# A nanobody interface with an ABM domain

The target is an ABM domain-containing protein from Pseudomonadota.

Target sequence: MRGLRPTPHIKEGDMSAVDLIVVLQASEGRSEQLRDTLEALREASLQEPGCLDYRIAQGHLSANHFFLLERWTDAEALFQHEHTPHFLEGVARVQACCKSIDIQPVTWLPE

Starting nanobody, numbered sequentially along its chain: QVQLQESGGGLVQPGGSLRLSCAASGTTLPIFEMGWYRQAPGKERELVASITYSGSARYAESVEGRFTISRDNVKNTLYLQMNSLKPEDTAMYYCRDEISGSWGQGTQVTVSS

Backbone model:
């Protein structure tokens, strides 16, 4: 009988997850448009099988700053996301609203 | 407006190598996906390889294993390393911003003995 003593086993897939932090700065007067676009992107992205997390934060010190926290199952999942209609349409709108976009692949440190 | 400028084309013997570059300017925003296309005389322009901002690459079957697409996001530059070149690879090569649809002017690659 197995399973009475759980052995923590982290699958190779968990080590392959792709984490992104995206920092966006809206152009003057475009914060509401950016927020609406990011919310639409989140709604659609969360329906993708490969999307593990997609959260949006607005800056406390500057309301023109937005932060996306994204987690994808693996690099293939991110590739599929980047070719969806909602991504292609959303990116065009995001680029029209922003004066800067910084995309950072990251590793979350242990809690 | 994104502006794209290719370089690195030339004349090379079969089996040789070339590295193409495509410098992007006119924007400070990320170019989320870029691609290399080629057009041989009398043929339609075809996708050779594409790469996302995150580095995920895809290749046409005819070049897989011989060509490598890469990008430098700091320099905003796209590359195509072409190895084991064949006469069939002779074409004008273009880079493209897949999001905006902008094209470069092209650089000629000729593979001939």
């Amino acid at each position: 009988m197995r399973g009475l003593r759980p052995t923590p086993h982290i699958k190779e897939g968990d080590m392959s997850a792709v984490d992104l932090i995206v920092v966006l700065q809206a152009s003057e007067g475009r914060s509401e448009q950016l927020r609406d676009t990011l919310e639409a992107l989140r709604e659609a992205s969360l329906q993708e099988p490969g999307c593990l997390d997609y959260r949006i934060a607005q800056g406390h010190l500057s309301a023109n700053h937005f932060f996306l926290l994204e987690r994808w199952t693996d690099a293939e999942a991110l590739f599929q996301h980047e070719h969806t209609p909602h991504f292609l349409e959303g990116v065009a709108r995001v680029q029209a609203c922003c004066k800067s976009i910084d995309i950072q692949p990251v590793t979350w440190l242990p809690e | 407006q994104v502006q794209l400028q290719e370089s690195g084309g030339g004349l090379v013997q079969p089996g040789g190598s070339l590295r193409l570059s495509c410098a992007a300017s006119g924007t400070t925003l990320p170019i989320f996906e870029m691609g290399w296309y080629r057009q041989a005389p009398g043929k339609e322009r075809e996708l050779v390889a594409s790469i996302t901002y995150s580095g995920s690459a895809r290749y046409a079957e005819s070049v897989e294993g011989r060509f490598t697409i890469s990008r430098d996001n700091v320099k905003n530059t796209l590359y195509l390393q072409m190895n084991s070149l064949k006469p069939e690879d002779t074409a004008m090569y273009y880079c493209r911003d897949e999001i905006s649809g902008s094209w470069g002017q092209g650089t000629q690659v000729t593979v001939s003995s």

All structures and effects described here are model predictions, and none has been checked by experiment.

## The CDR1 loop

The first candidate carries p.Glu33Ile in CDR1, replacing a glutamate that hydrogen-bonds to and rests against target His83. It is predicted to grip the target more firmly than the starting design, and becomes the parent for further mutations. Ile33 only grazes target Glu82, His83 and Leu88, so the gain may come from removing a negative charge near target Glu82.

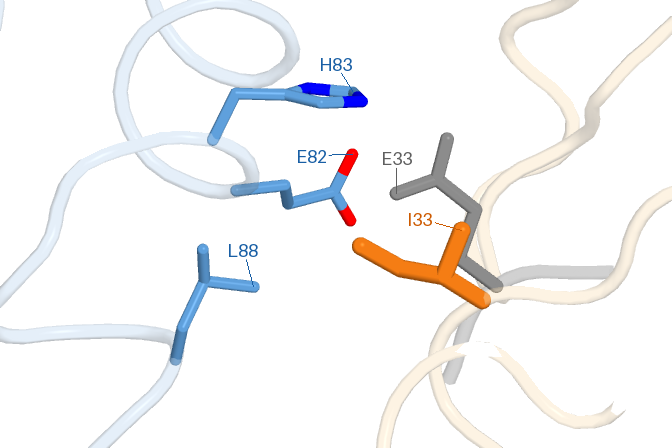
The p.Glu33Ile mutation with target Glu82, His83 and Leu88, showing the old side chain in gray, the new in orange and target residues in blue. Only one of the repeated predictions is pictured each time, with dashes for its possible hydrogen bonds; only those that persist from model to model count as bonds in the text.

Consider p.Pro30Leu, where the proline lies against target Ile101 and Ile103 and its backbone hydrogen-bonds to target Gln95. Predicted binding worsens sharply. Leu30 keeps the hydrogen bond but loses both isoleucines, and the binder shifts. Proline's compact ring probably suits this particular loop arrangement.

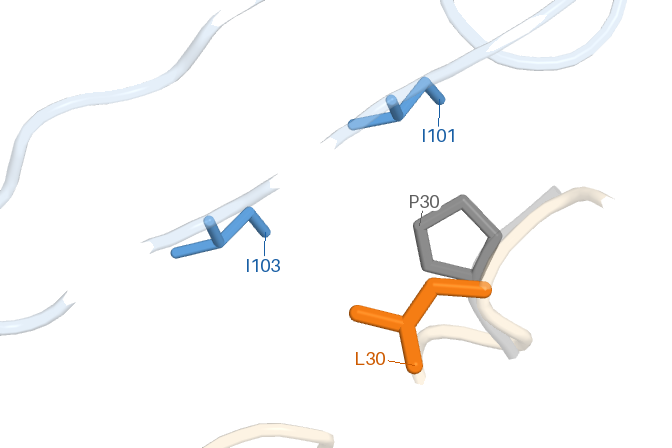
The p.Pro30Leu mutation with target Ile101 and Ile103.

Next, p.Thr28Asn replaces a threonine that just brushes target Lys99. The modelled interaction roughly matches the parent's, and the mutation is set aside. Asn28 only skims target Lys99 and Ile101, consistent with a peripheral position.

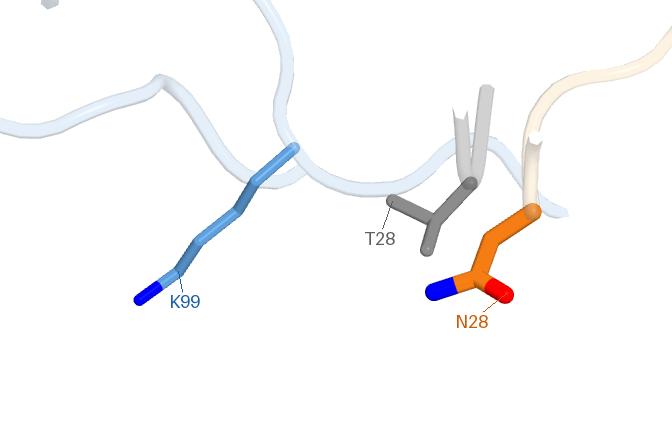
The p.Thr28Asn mutation with target Lys99.

## Around target Glu82

In CDR2, p.Thr52Tyr replaces a threonine that touches and hydrogen-bonds to target Glu82. This yields a binder expected to grip less firmly than the parent. Tyr52 still contacts that glutamate, but hydrogen-bonds to target His83 instead, and the pose moves. The ring is probably too long to place its hydroxyl where threonine does.

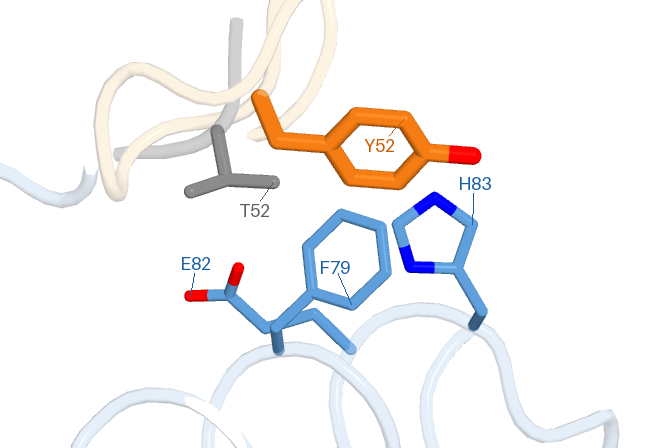
The p.Thr52Tyr mutation with target Phe79, Glu82 and His83.

Now consider p.Thr52Tyr together with p.Leu29Ala, p.Ser56Ile and p.Arg58Trp. In the parent, Thr52 bonds to target Glu82 and Leu29 contacts target Gln95, Ser100 and Ile101. Ser56 and Arg58 meet target Phe79, and the arginine also forms a salt bridge with target Glu76. Computed binding is far worse. No reliable binding arrangement emerges, so the loss cannot be traced to particular contacts.

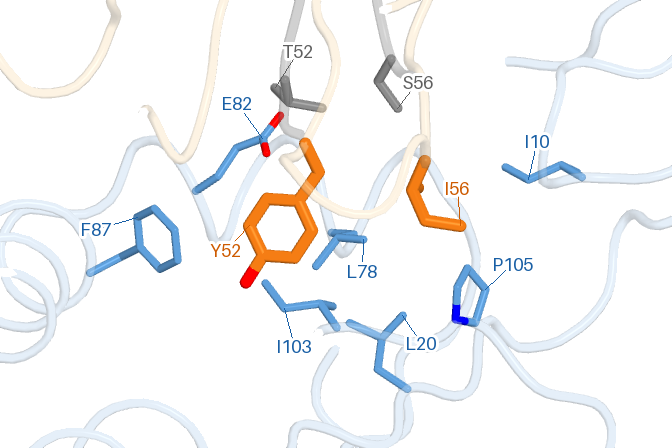
The p.Thr52Tyr and p.Ser56Ile mutations with target Leu20, Leu78, Glu82, Phe87 and Ile103.

## The patch at target Phe87 and Val91

The mutation p.Phe32Pro removes a CDR1 aromatic ring that contacts target Phe87, Val91, Gln95 and Ile103. The predicted interaction is stronger than the parent's, and this candidate takes its place. Pro32 retains only target Val91 and Gln95, but as the binder resettles, its Tyr53 gains target Phe87 and Val91 and its Ile33 meets target His83. Proline may shape the loop so that these neighbours fit better.

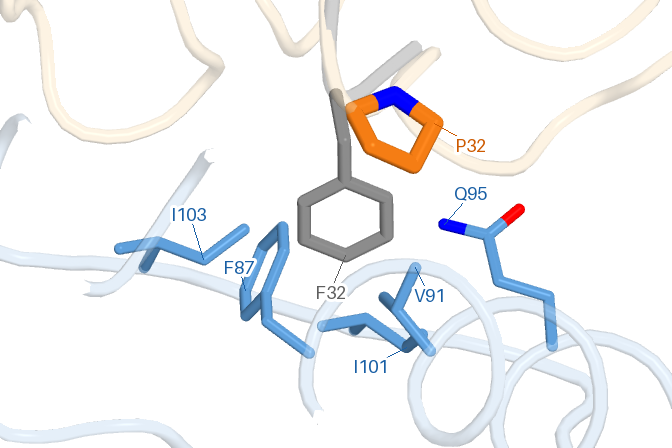
The p.Phe32Pro mutation with target Phe87, Val91, Gln95 and Ile103.

Another candidate combines p.Leu29Phe, p.Pro32Leu, p.Ser54Phe and p.Ile99Thr. The parent's Leu29 contacts target Gln95 and Lys99 through Ile101, and Pro32 meets target Val91 and Gln95. Ser54 touches target Leu20 and hydrogen-bonds to target Glu82, while CDR3 Ile99 grazes target Leu88. The modelled grip is much less firm. Phe54 reaches target Leu78, Ile103 and Pro105, but binder residues 52 and 54 lose their hydrogen bonds to target Glu82, and Pro30 its bond to target Gln95. The added packing apparently cannot compensate, though no mutation is isolated.

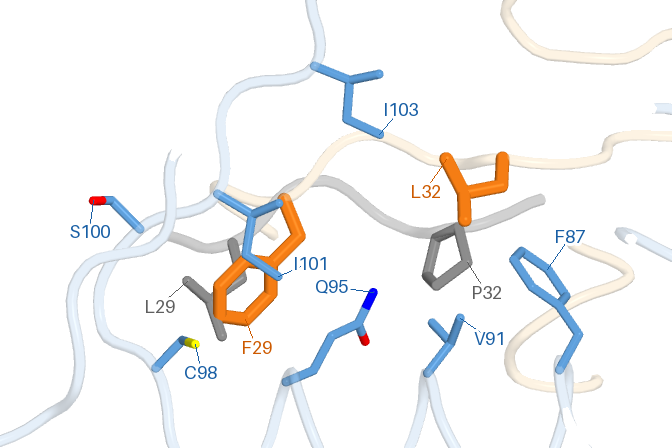
The p.Leu29Phe and p.Pro32Leu mutations with target Phe87, Val91, Gln95, Ser100 and Ile101.

Take p.Tyr53Leu, at a tyrosine lying against target Phe87, Val91 and Ile103. It tends to worsen predicted binding. Leu53 loses target Val91, although the backbone at binder positions 53 and 54 now hydrogen-bonds to target Glu82. The accompanying shift pulls binder Pro30 off target Ile101 and Ile103, and Pro32 off target Gln95. With this CDR1, the new bonds seem to come at too high a price in packing.

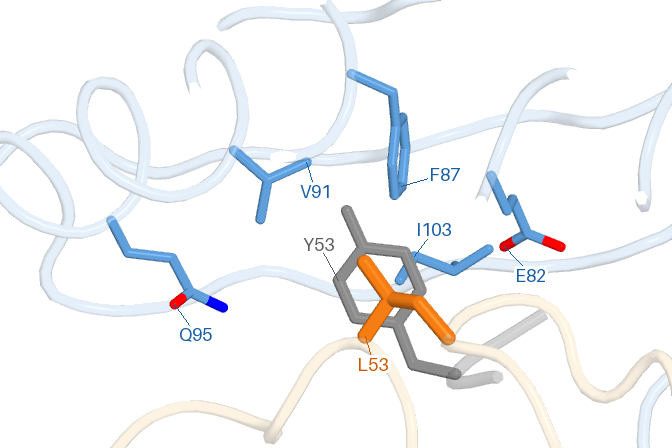
The p.Tyr53Leu mutation with target Glu82, Phe87, Val91 and Ile103.

With p.Pro32Val, the binder gives up the proline that touches target Val91 and Gln95. The computed interaction is far weaker than the parent's. Val32 meets only target Phe87. Binder Ile99 gains contacts, but Tyr53 loses target Phe87 and Val91, and Ile33 loses target His83. Since valine is similar in size, proline's advantage probably lies in its constrained backbone.

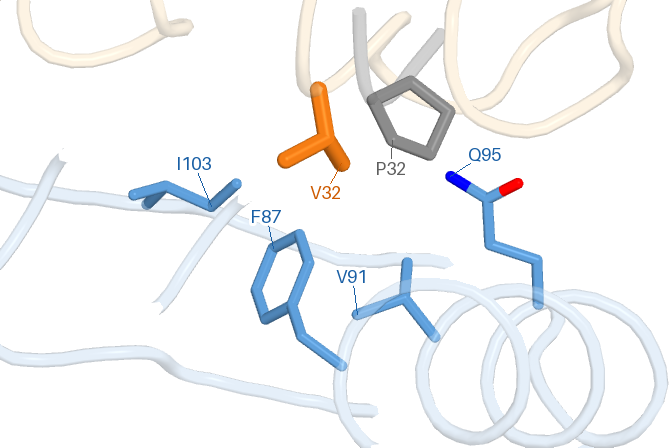
The p.Pro32Val mutation with target Phe87, Val91 and Gln95.

The next candidate joins p.Thr28Asn, p.Leu29Lys, p.Pro30Leu and p.Tyr53Leu. The parent's Thr28 brushes target Lys99, Leu29 and Pro30 engage target Gln95 and the stretch around Ile101, and Tyr53 covers target Phe87, Val91 and Ile103. The resulting binder is predicted to grip more firmly, and all four mutations pass into the new parent.

Leu53 now keeps all of tyrosine's hydrophobic partners while the backbone at 53 and 54 bonds to target Glu82. Lys29 and Leu30 hold only target Gln95, Asn28 has no lasting contact, and Pro32 turns to target Leu88. Both leucine mutations were unfavourable alone in earlier parents, so context evidently matters. The altered CDR1 may let CDR2 seat better, but no single mutation can take the credit.

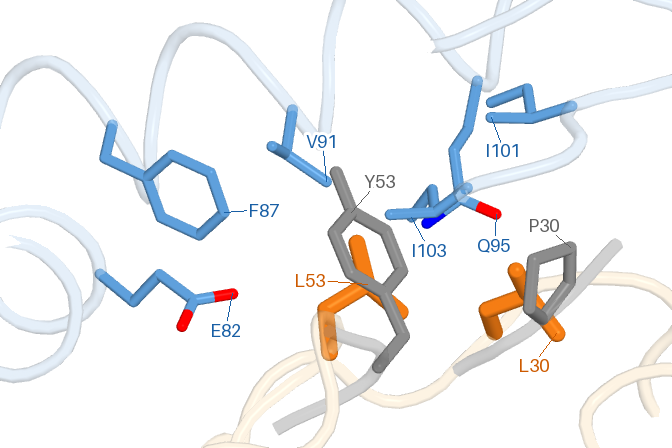
The p.Tyr53Leu and p.Pro30Leu mutations with target Glu82, Phe87, Val91, Gln95, Ile101 and Ile103.

Consider p.Leu53Arg, where leucine contacts target Phe87, Val91 and Ile103 and bonds through its backbone to target Glu82. Modelled binding worsens. Arg53 keeps the packing and hydrogen-bonds to target Gln95, but the backbone bond disappears. That loss, and a charge in nonpolar surroundings, probably outweigh the new bond.

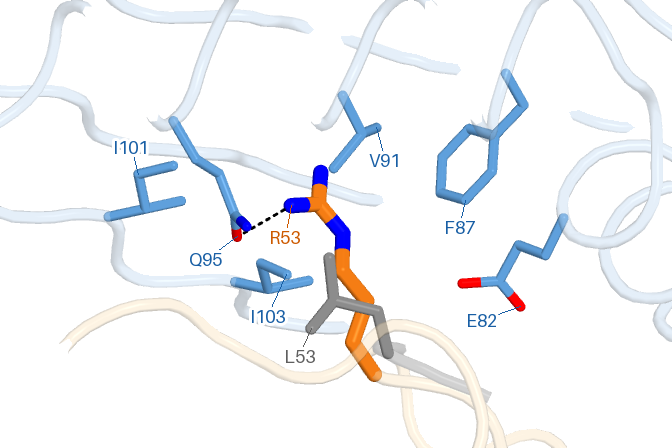
The p.Leu53Arg mutation with target Glu82, Phe87, Val91, Gln95 and Ile103.

## CDR2 along the target Phe79 helix

A further candidate carries p.Ile33Leu, p.Ser56Asn, p.Arg58Leu and p.Tyr59Phe. In the parent, Ile33 contacts target His83 and Leu88, Ser56 meets target Phe79, and Tyr59 grazes target Leu4. Arg58 touches target Pro6 and Phe79 and pairs with target Glu76. The expected interaction is much weaker than the parent's. Leu33 keeps the same partners, Asn56 bonds to the backbone of target Ala75, and Leu58 and Phe59 engage the target's N-terminal loop. The salt bridge is lost, but the contacts do not clearly explain so large a drop.

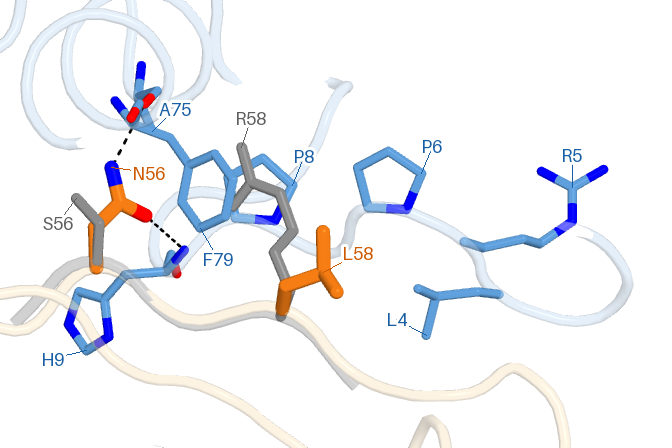
The p.Arg58Leu and p.Ser56Asn mutations with target Leu4, Arg5, Pro6, Ala75 and Phe79.

The set p.Pro32Gly, p.Ser50Asn, p.Thr52Ile and p.Ser56Ile replaces a proline touching target Leu88 and residues bordering target Phe79, of which Thr52 also hydrogen-bonds to target Glu82. It yields a binder with a far looser predicted grip. The pose shifts, Gly32 has no stable contact, Asn50 stays marginal and Ile56 moves to target Ala75. Ile52 adds target Leu78 but has no hydroxyl for the glutamate. The missing bond and a more flexible CDR1 are both plausible causes.

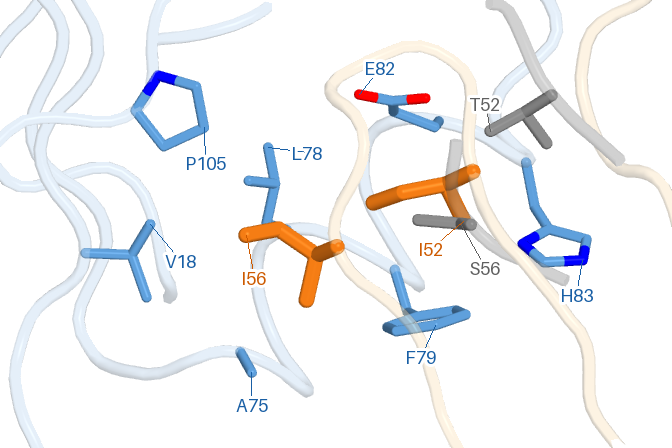
The p.Thr52Ile and p.Ser56Ile mutations with target Ala75, Leu78, Phe79 and Glu82.

Now take p.Leu30Thr, p.Ser54Tyr, p.Arg58Lys and p.Ile99Phe. The parent's Leu30 backbone bonds to target Gln95, Arg58 contacts target Pro6, Glu76 and Phe79, and Ile99 meets target Leu88. Ser54 touches target Leu20 and bonds to target Glu82 through both backbone and side chain. Computed binding worsens greatly. Thr30, Lys58 and Phe99 largely preserve their contacts. Tyr54 packs widely and bonds to target Glu70, but loses the side-chain bond to target Glu82. Its bulk may drive the shift in pose, although the other mutations could contribute.

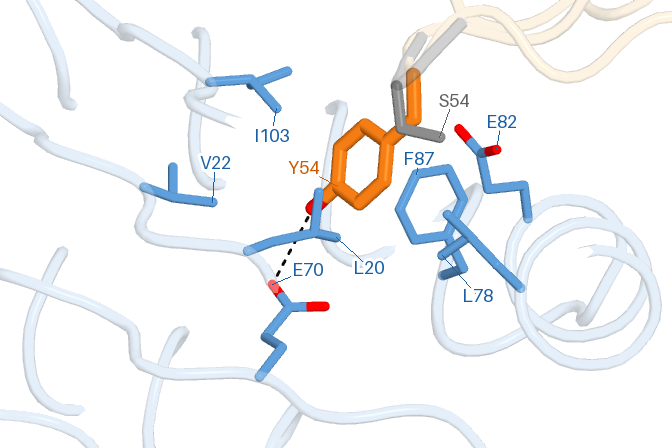
The p.Ser54Tyr mutation with target Leu20, Glu70, Leu78, Glu82, Phe87 and Ile103.

The single mutation p.Ser54Met replaces that same serine, with its contact to target Leu20 and its bonds to target Glu82. The modelled interaction is weaker than the parent's. Met54 adds packing against target Leu78, Phe87 and Ile103, but keeps only the backbone bond, and the binder shifts. As with phenylalanine and tyrosine here, extra hydrophobic contact seems a poor exchange for a small, well-placed hydroxyl.

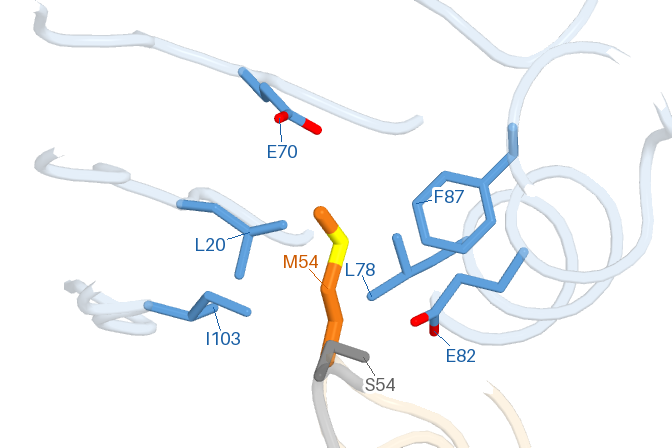
The p.Ser54Met mutation with target Leu20, Leu78, Glu82, Phe87 and Ile103.

The mutation p.Arg58Asp reverses the charge of a residue that touches target Pro6 and Phe79 and forms a salt bridge with target Glu76. This binder is predicted to grip about as firmly as the parent, which is retained. Asp58 keeps only target Phe79 as the pose adjusts, suggesting that the salt bridge contributes little overall.

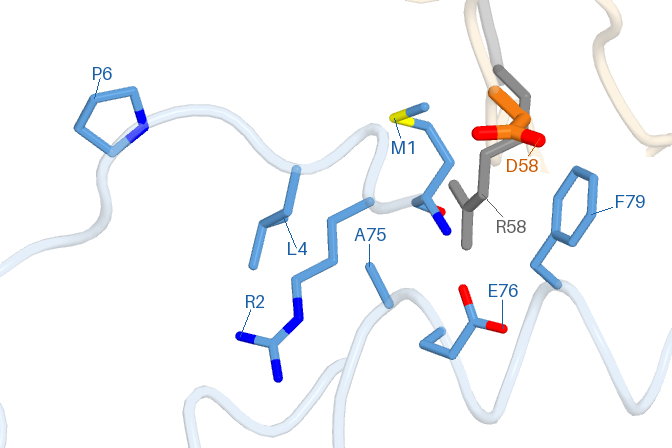
The p.Arg58Asp mutation with target Pro6, Glu76 and Phe79.

## The interface as a whole

The best design carries p.Thr28Asn, p.Leu29Lys, p.Pro30Leu, p.Phe32Pro, p.Glu33Ile and p.Tyr53Leu. Its interface is modelled with confidence, and its predicted binding is far better than the starting nanobody's.

Final sequence: QVQLQESGGGLVQPGGSLRLSCAASGTNKLIPIMGWYRQAPGKERELVASITLSGSARYAESVEGRFTISRDNVKNTLYLQMNSLKPEDTAMYYCRDEISGSWGQGTQVTVSS

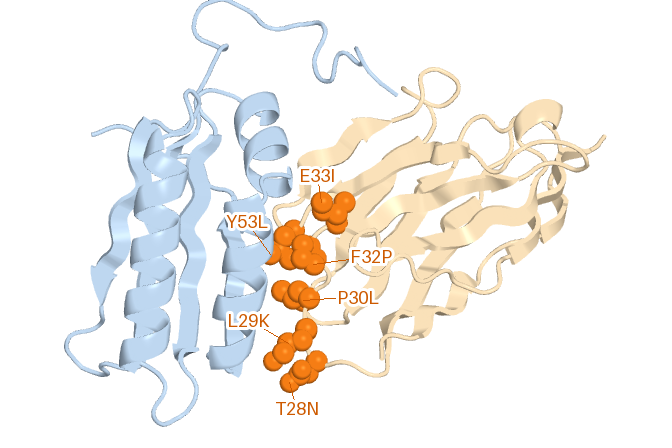
The final complex, with the target in pale blue, the binder in pale orange and side chains that differ from the start as orange spheres.

The predictions favour a binder whose CDR2 surrounds target Glu82 with hydrogen bonds, from small hydroxyl side chains at 52 and 54 and from the backbone at 53 and 54. Binder position 53 suits an uncharged, hydrophobic residue against target Phe87, Val91 and Ile103, with leucine preferred only alongside the altered CDR1.

In that loop, the models favour proline at 32 and isoleucine over glutamate at 33, near target Leu88 and His83, with the backbone at 30 bonded to target Gln95. Binder position 28 appears tolerant, and the salt bridge from 58 dispensable. The predictions argue against bulky residues at 52 or 54, arginine at 53 and replacing Pro32, even where such changes add contacts.